# Fitting a minibinder to a secreted chitinase

A tyrosine sits near the start of a helix in this secreted chitinase from Gammaproteobacteria, offering both an aromatic ring to lean on and a hydroxyl for hydrogen bonding. The starting design, a 66-residue minibinder with three helices, gathered several side chains around it. All structures and binding effects described here were computed, and none was measured.

Target sequence: MRAPEYTYSNFLKAIGKFPAVCGTYTDGRDSNAICRKTLATMFAHFAQETGGHESWRDIPEWRQALVYLREVGWTEGQKGGYNGECNPDVWQGQTWPCGKDKDGDFLSYFGRGAKQLSYNYNYGPFSDAMYGDVRPLLDKPELVADTWMNLASAVFFFVYPQPPKPSMLHVIDGTWQPNDPR

Starting binder: MADFIKYYYLFMYSEDFSEKEKKKIKKQLKEDLDDMEEIAKEQKASESAKRLIKVLRDAVKEKFGD

Predicted starting complex, target first:
């Protein structure tokens, strides 16, 4: 069953928030060709991350894209999991302080949305990009599934680098070129 | 969106459809792209969103354009 929360309106809002996707290149690169390749890659990622993964001969993974809004086996309010890096003794927990439930336990940052966004160190940067503040989505991770951010998170991480790795957009548009990182 | 991605890839990358099925998929993709364009106008969408819709429409048209 497909997740109805993945709407055209949400997708277009997400593109508007991160306009580097299908943006204009003024240095001679072919903006339309890059956009076409970008969208083909992005849609393939949606299928890989949220597809039903059925092994039928006639139903490949991309035909089942955007089936899951939340990671299979997880529900909102479920305790534990995806919060080991909330530990205040590691840099991820210091940089991206996790939210806590009413019992004082760290929230769970299980996979949500078209990217299946997971872990505080991905929710935090995305929250900062959306709000200028890490608190909104670290304190209410369910918003990544329940709102237009189910698609906005996927667009964000498609265009933002995850050092030492480039963003997928930069690989596609030629901005990143393989070099010795040293 | 799920249906758009499904029909887009079915149409662009599969050869196992009858002409009747291909016509149905083309109609569905066109209706979806028309819906996206209407939504983009209502949202006063960015140039990036406009290019996105144009690029997808051109890809569908290229497949049918013969």

That tyrosine is the target's Tyr8. Binder helix 1 lay against it and the target's Phe43 and Trp62, helix 2 ran past Ser9 and Leu12, and helix 3 covered Ile15, Cys22 and Leu39. A script made each mutant from the current lead, the best design up to that point.

## Around the target's Tyr8 and Arg2

The F4M and D32P changes were predicted to be neutral for binding. In helix 1, methionine kept Phe4's contact with the target's Tyr8, added a backbone hydrogen bond to it and traded Phe43 for Phe11. In helix 2, proline stayed against Tyr8 but lacked Asp32's hydrogen bond. The starting design remained the current lead.

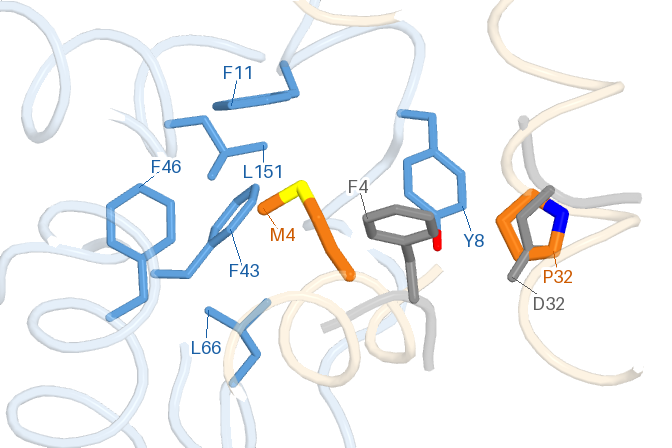
F4M and D32P, with old side chains in gray, new ones in orange and target residues, including Tyr8, Phe11 and Phe43, in blue. In every panel, a dashed line is a polar contact in that particular model; a bond that most other predictions lack is treated as absent in the text.

With D3V and L10R in place, modelled binding was about the same as for the current lead. Valine gave up Asp3's salt bridge to the target's Arg2, and arginine found no lasting partner where Leu10 had met Trp62. Neither helix 1 contact seemed essential, and the mutant was not kept.

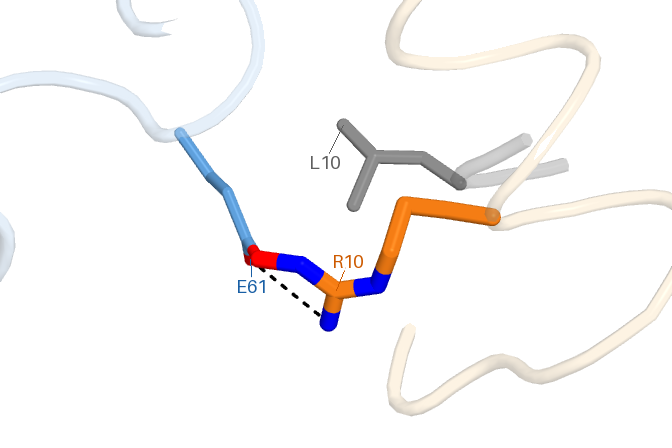
L10R near the target's Glu61, with the old binder laid onto the new pose.

Following M1F and A59V, the binder was expected to hold the target less tightly. At the N-terminus, phenylalanine reached the target's Phe46, Leu66 and Leu151 but lost Met1's backbone hydrogen bond with Tyr6. Val59 in helix 3 touched the target's Arg36, as alanine had. A rigid ring may fit less comfortably than flexible methionine, though neither change was tested alone. Both were dropped.

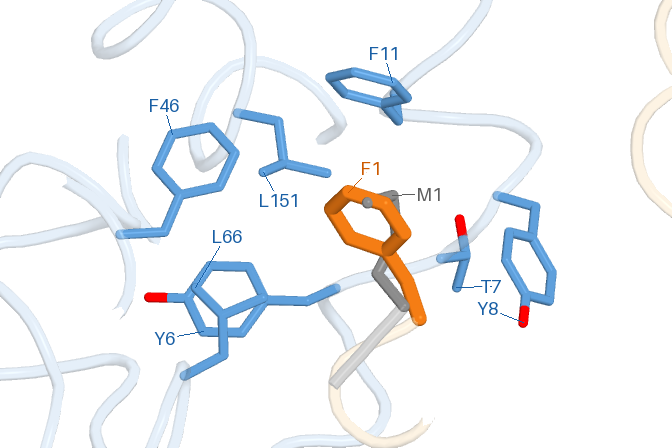
M1F among the target's Tyr6, Tyr8, Phe11, Phe46 and Leu66.

The mutant carrying D3E and E62Q showed unchanged binding in the prediction. The longer Glu3 preserved the salt bridge to the target's Arg2, while Gln62 in helix 3 replaced a salt bridge to Arg36 with a hydrogen bond. Both arginines kept a polar partner, which may explain the tie. The current lead stood.

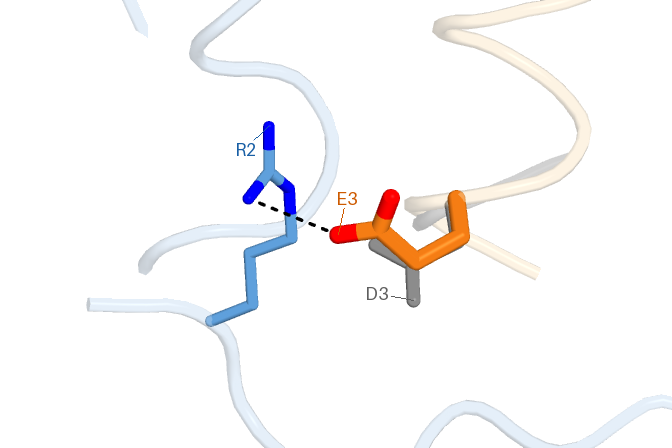
D3E beside the target's Arg2.

## Beside the target's Gly16 and Pro19

The predicted consequence of D32A and S48V was strengthened binding. Ala32 lost aspartate's hydrogen bond and only grazed the target's Tyr8. In helix 3, Val48 exchanged serine's hydrogen bond to the Pro19 backbone for nonpolar contact with Pro19 and Cys22. Elsewhere, the binder's own Tyr8 settled against the target's Leu39 and Ala40 and hydrogen-bonded to the Arg36 backbone, so the benefit may have been partly indirect. This mutant became the current lead.

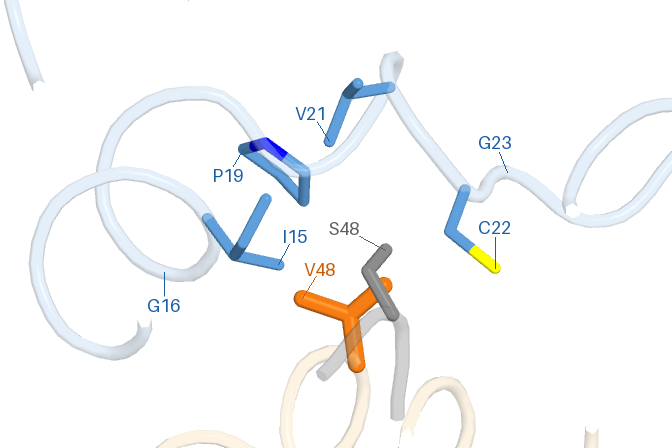
S48V with the target's Ile15, Gly16, Pro19 and Cys22.

The S46A and V48S changes were predicted to help binding. In the loop before helix 3, Ala46 rested against the target's Gly16, which serine had only brushed. Glycine has no side chain, so a methyl group can approach closely. The restored Ser48 hydrogen-bonded to the target's Ile15 backbone, and the binder's Gln43 regained a bond to the Ser9 backbone. The new current lead thus carried D32A and S46A, with serine back at 48.

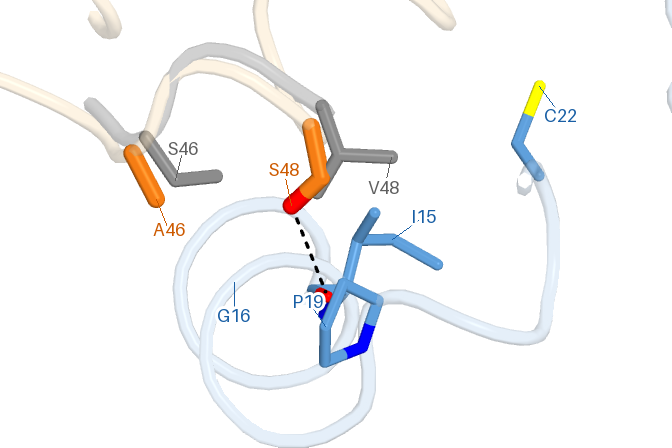
V48S and S46A beside the target's Ile15, Gly16, Pro19 and Cys22.

With F4H and S48A in place, computed binding was far weaker than for the current lead. His4 hydrogen-bonded to the target's Tyr8 but left Phe43, and Ala48 had no hydroxyl to offer the Ile15 backbone. The binder's Tyr8 also lost its bond to Arg36. Either change could have been responsible, and neither was kept.

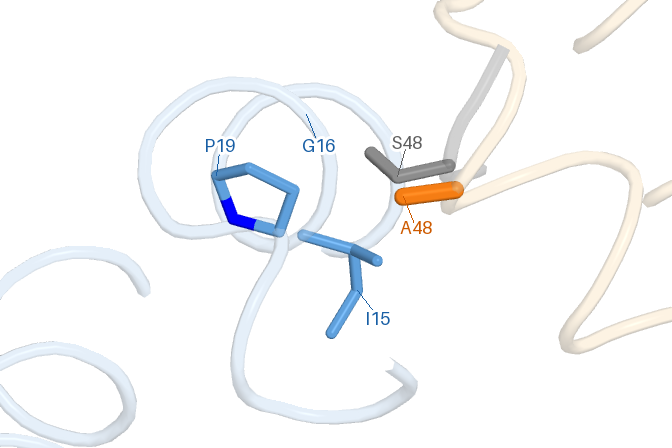
S48A next to the target's Ile15, Gly16 and Pro19.

## The surface around the target's Leu39 and Phe43

Following I5F and Y8H, the binder was expected to bind less tightly. In helix 1, Phe5 kept isoleucine's contacts with the target's Phe43 and Leu66 and swapped Ala65 for Phe46. His8 retained only Phe43, giving up Leu39, Ala40 and the bond to the Arg36 backbone. Histidine may be too short to span that stretch as tyrosine did. The pair was set aside.

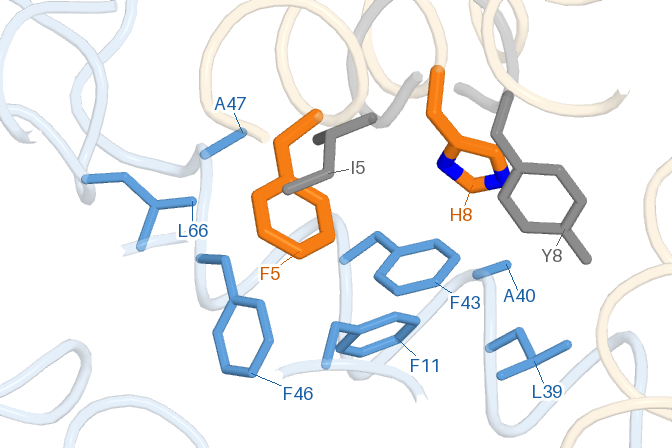
I5F and Y8H facing the target's Leu39, Ala40, Phe43, Phe46 and Leu66.

The A46S and L52A mutant showed poorer predicted binding. Leu52 had reached from helix 3 into a hydrophobic patch formed by the target's Phe11, Ile15, Cys22 and Leu39, which alanine could only skim. Ser46 also loosened the loop's contact with Gly16. Lost packing at either place could account for the result, and the current lead stood.

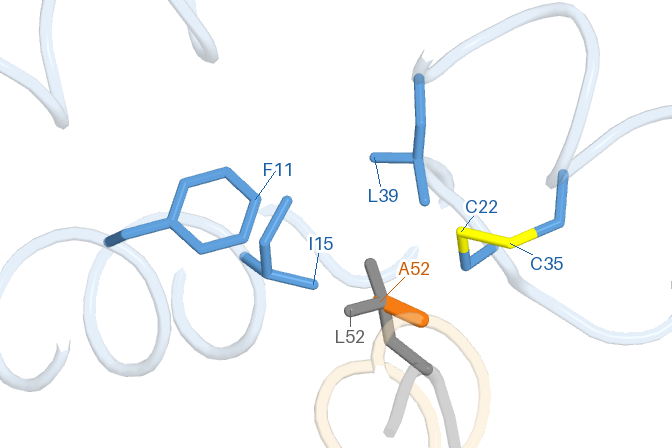
L52A among the target's Phe11, Ile15, Cys22, Cys35 and Leu39.

The computed consequence of K6F and Y9L was preserved binding. Lys6 and Tyr9 in helix 1 had made only glancing contact with the target's Trp62. Phe6 now lay against Trp62 and Arg63, and Leu9 against Ala40, Phe43, Ala44 and Trp62. The contacts do not explain why this extra packing brought no gain. The changes were not carried forward.

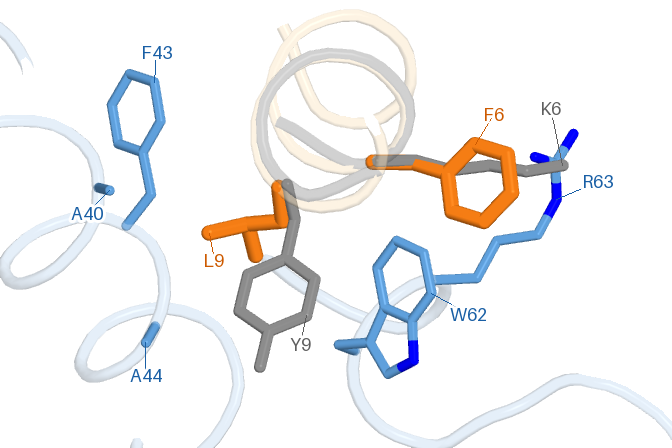
Y9L and K6F with the target's Ala40, Phe43, Ala44, Trp62 and Arg63.

The M1I and L52I changes were predicted to hurt binding severely. Ile1 made a backbone hydrogen bond with the target's Tyr6 but lost methionine's reach to Thr7, Phe43 and Leu66, while Ile52 no longer met Phe11. The binder's Tyr8 also let go of Arg36 and Leu39. Isoleucine is hydrophobic but branches close to the backbone, which suggests that shape mattered at one or both sites. The mutant was discarded.

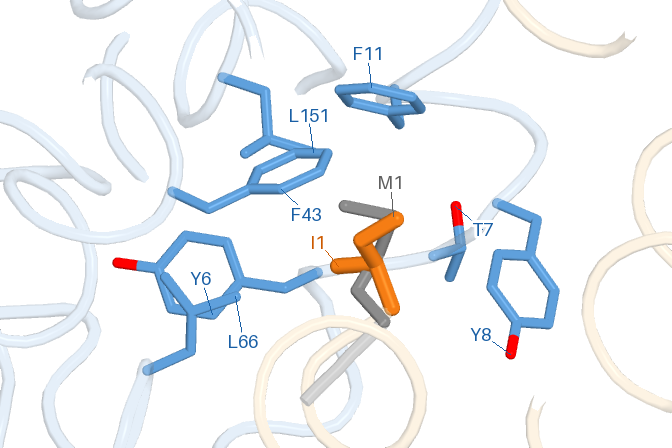
M1I among the target's Tyr6, Thr7, Tyr8, Phe11, Phe43 and Leu66.

## Along helix 3

With R51S and L52N in place, modelled binding was much weaker than for the current lead. Arg51 had hydrogen-bonded to the target's Asn32 and to the backbone of Cys22 and Gly23, whereas the short serine made no stable contact. Asn52 stayed beside Ile15 and Cys22 but lost Phe11 and Leu39. A polar amide probably suits that oily patch poorly, though its cost could not be separated from that of losing arginine. Neither change was kept.

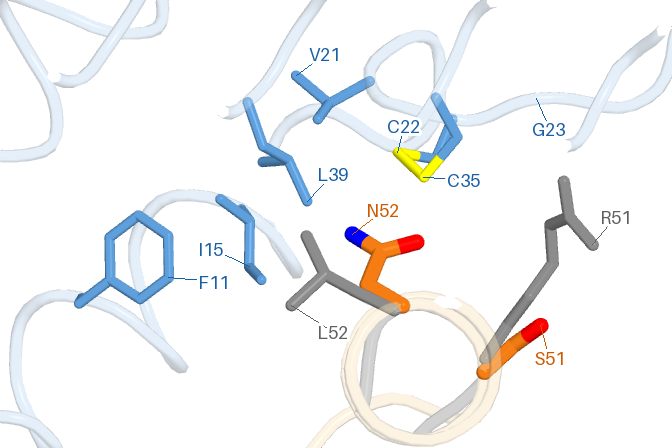
L52N and R51S near the target's Phe11, Ile15, Cys22, Gly23 and Leu39.

Following M1K and L56G, the binder was expected to hold on far less tightly. Lys1 kept none of methionine's contacts around the target's Phe11 and Phe43, plausibly because a charge is costly to bury. Gly56 scarcely reached Leu39, where leucine had rested, and glycine may also have destabilized helix 3. The current lead was retained.

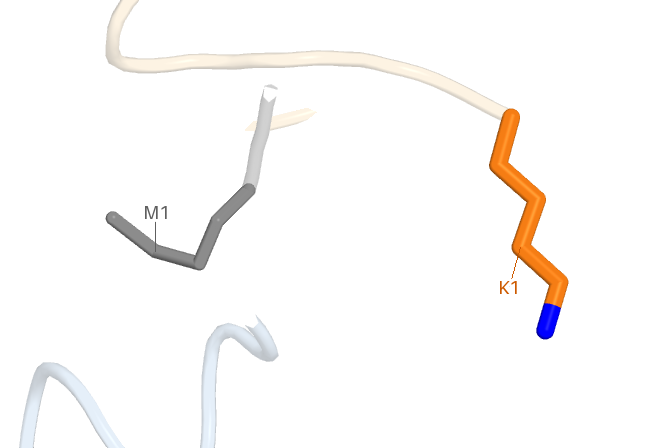
M1K, with the old binder laid onto the new pose and no target residue near enough to draw.

The A46M and S48K mutant showed much poorer binding in the prediction. Met46 lost alanine's seat on the target's Gly16. Lys48 touched Gly16 instead, abandoning serine's contacts with Ile15 and Pro19, and the binder's Ala49 and Ile53 came away from Leu12. Long side chains may not fit where the chains approach so closely. Both changes were dropped.

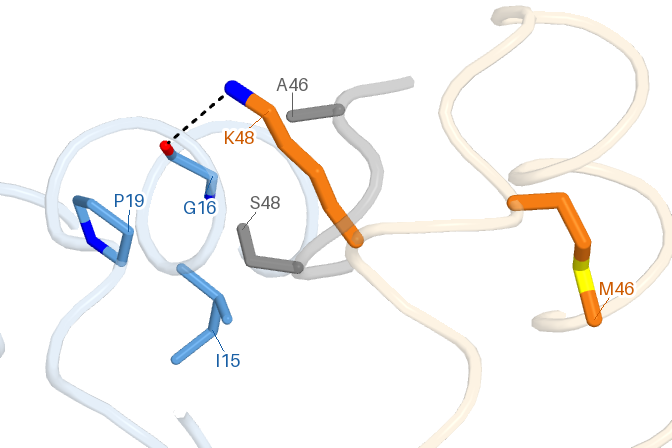
S48K and A46M beside the target's Ile15, Gly16 and Pro19.

## Across the target's Ser9, Leu12 and Arg36

The predicted consequence of I39A and L52M was preserved binding. In helix 2, Ala39 gave up most of isoleucine's contact with the target's Tyr8, Ser9 and Leu12. Met52 reached the same partners as leucine, including Phe11, which alanine, isoleucine and asparagine had all missed. A flexible hydrophobic chain therefore looked like a workable substitute, but the current lead stayed.

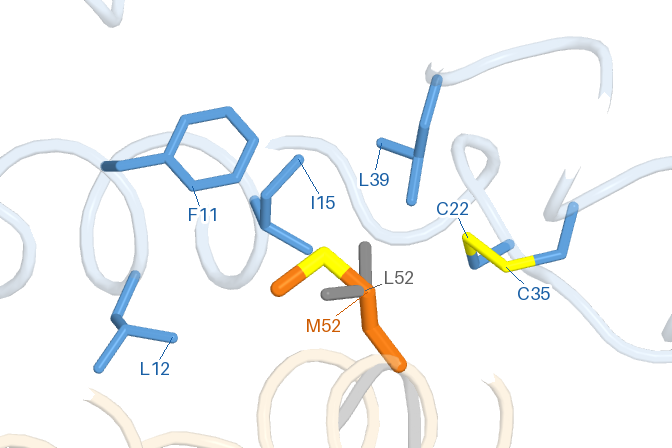
L52M among the target's Phe11, Leu12, Ile15, Cys22 and Leu39.

The Q43N and I53F changes were computed to hurt binding badly. Gln43 in helix 2 had hydrogen-bonded to both the side chain and backbone of the target's Ser9 and leaned on Lys13. Asparagine, one carbon shorter, hardly reached Ser9. Phe53 still met Leu12, but its bulk may have helped dislodge the binder's Ala46 and Ser48 from Gly16 and Ile15. The pair was not kept.

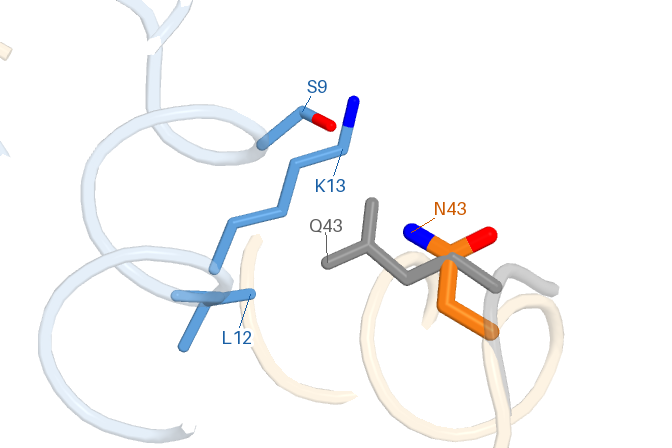
Q43N with the target's Ser9, Leu12 and Lys13.

With Y8L and V55P in place, predicted binding was far weaker than for the current lead. Leu8 kept tyrosine's contacts with the target's Leu39, Ala40 and Phe43 but could not hydrogen-bond to the Arg36 backbone. Pro55 touched Asn32 and Cys35 as valine had, yet proline lacks the backbone NH that a helix relies on and may have distorted helix 3. This mutant was also set aside.

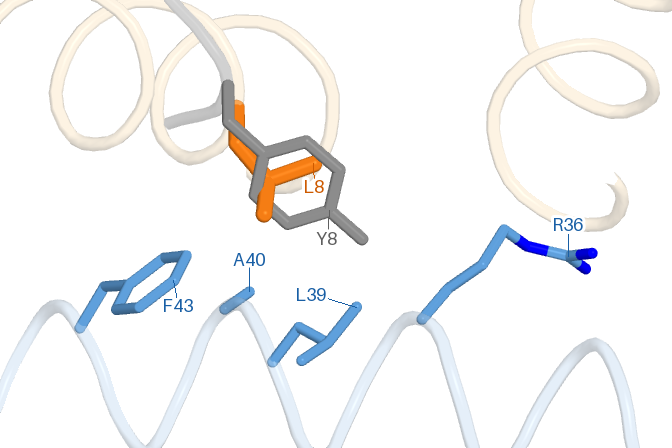
Y8L facing the target's Arg36, Leu39, Ala40 and Phe43.

## The whole interface

The best design overall was the one produced by S46A and V48S. It differed from the start only by D32A and S46A, yet its predicted binding was far better, and its interface was modelled with confidence.

Final binder: MADFIKYYYLFMYSEDFSEKEKKKIKKQLKEALDDMEEIAKEQKAAESAKRLIKVLRDAVKEKFGD

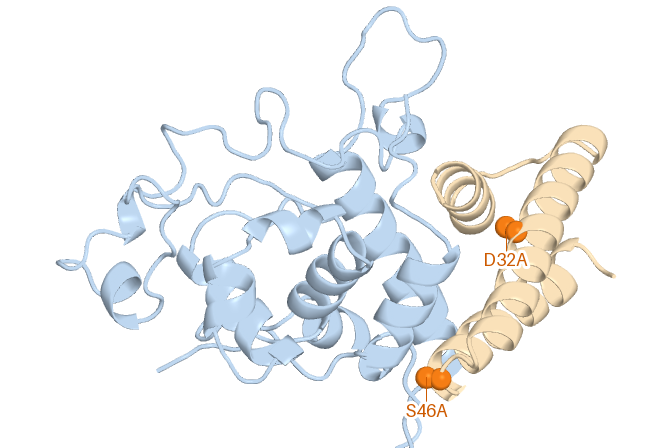
The final complex, with the target in pale blue, the binder in pale orange and the side chains changed by D32A and S46A as orange spheres.

Because changes came in pairs, the lessons for single positions are inferences. The predictions favored hydrophobic side chains of particular shapes: Met1 among the target's aromatic rings, Phe4 and Ile5 against Phe43, leucine or methionine at 52 reaching Phe11, and Leu56 on Leu39. They also favored polar groups with enough reach to find the target's backbone, with binder Tyr8 bonding to Arg36, Gln43 to Ser9, and Arg51 to Cys22 and Gly23. Small residues did best at binder positions 32, 46 and 48, with alanine at the first two and serine at the third.

The salt bridge to the target's Arg2 appeared dispensable, and extra packing around Trp62 brought no predicted gain. The models favored avoiding charge, a ring or early branching at binder position 1, a small, polar or early-branched residue at 52, shorter side chains at 8, 43 and 51, long ones at 46 and 48, and glycine or proline within helix 3.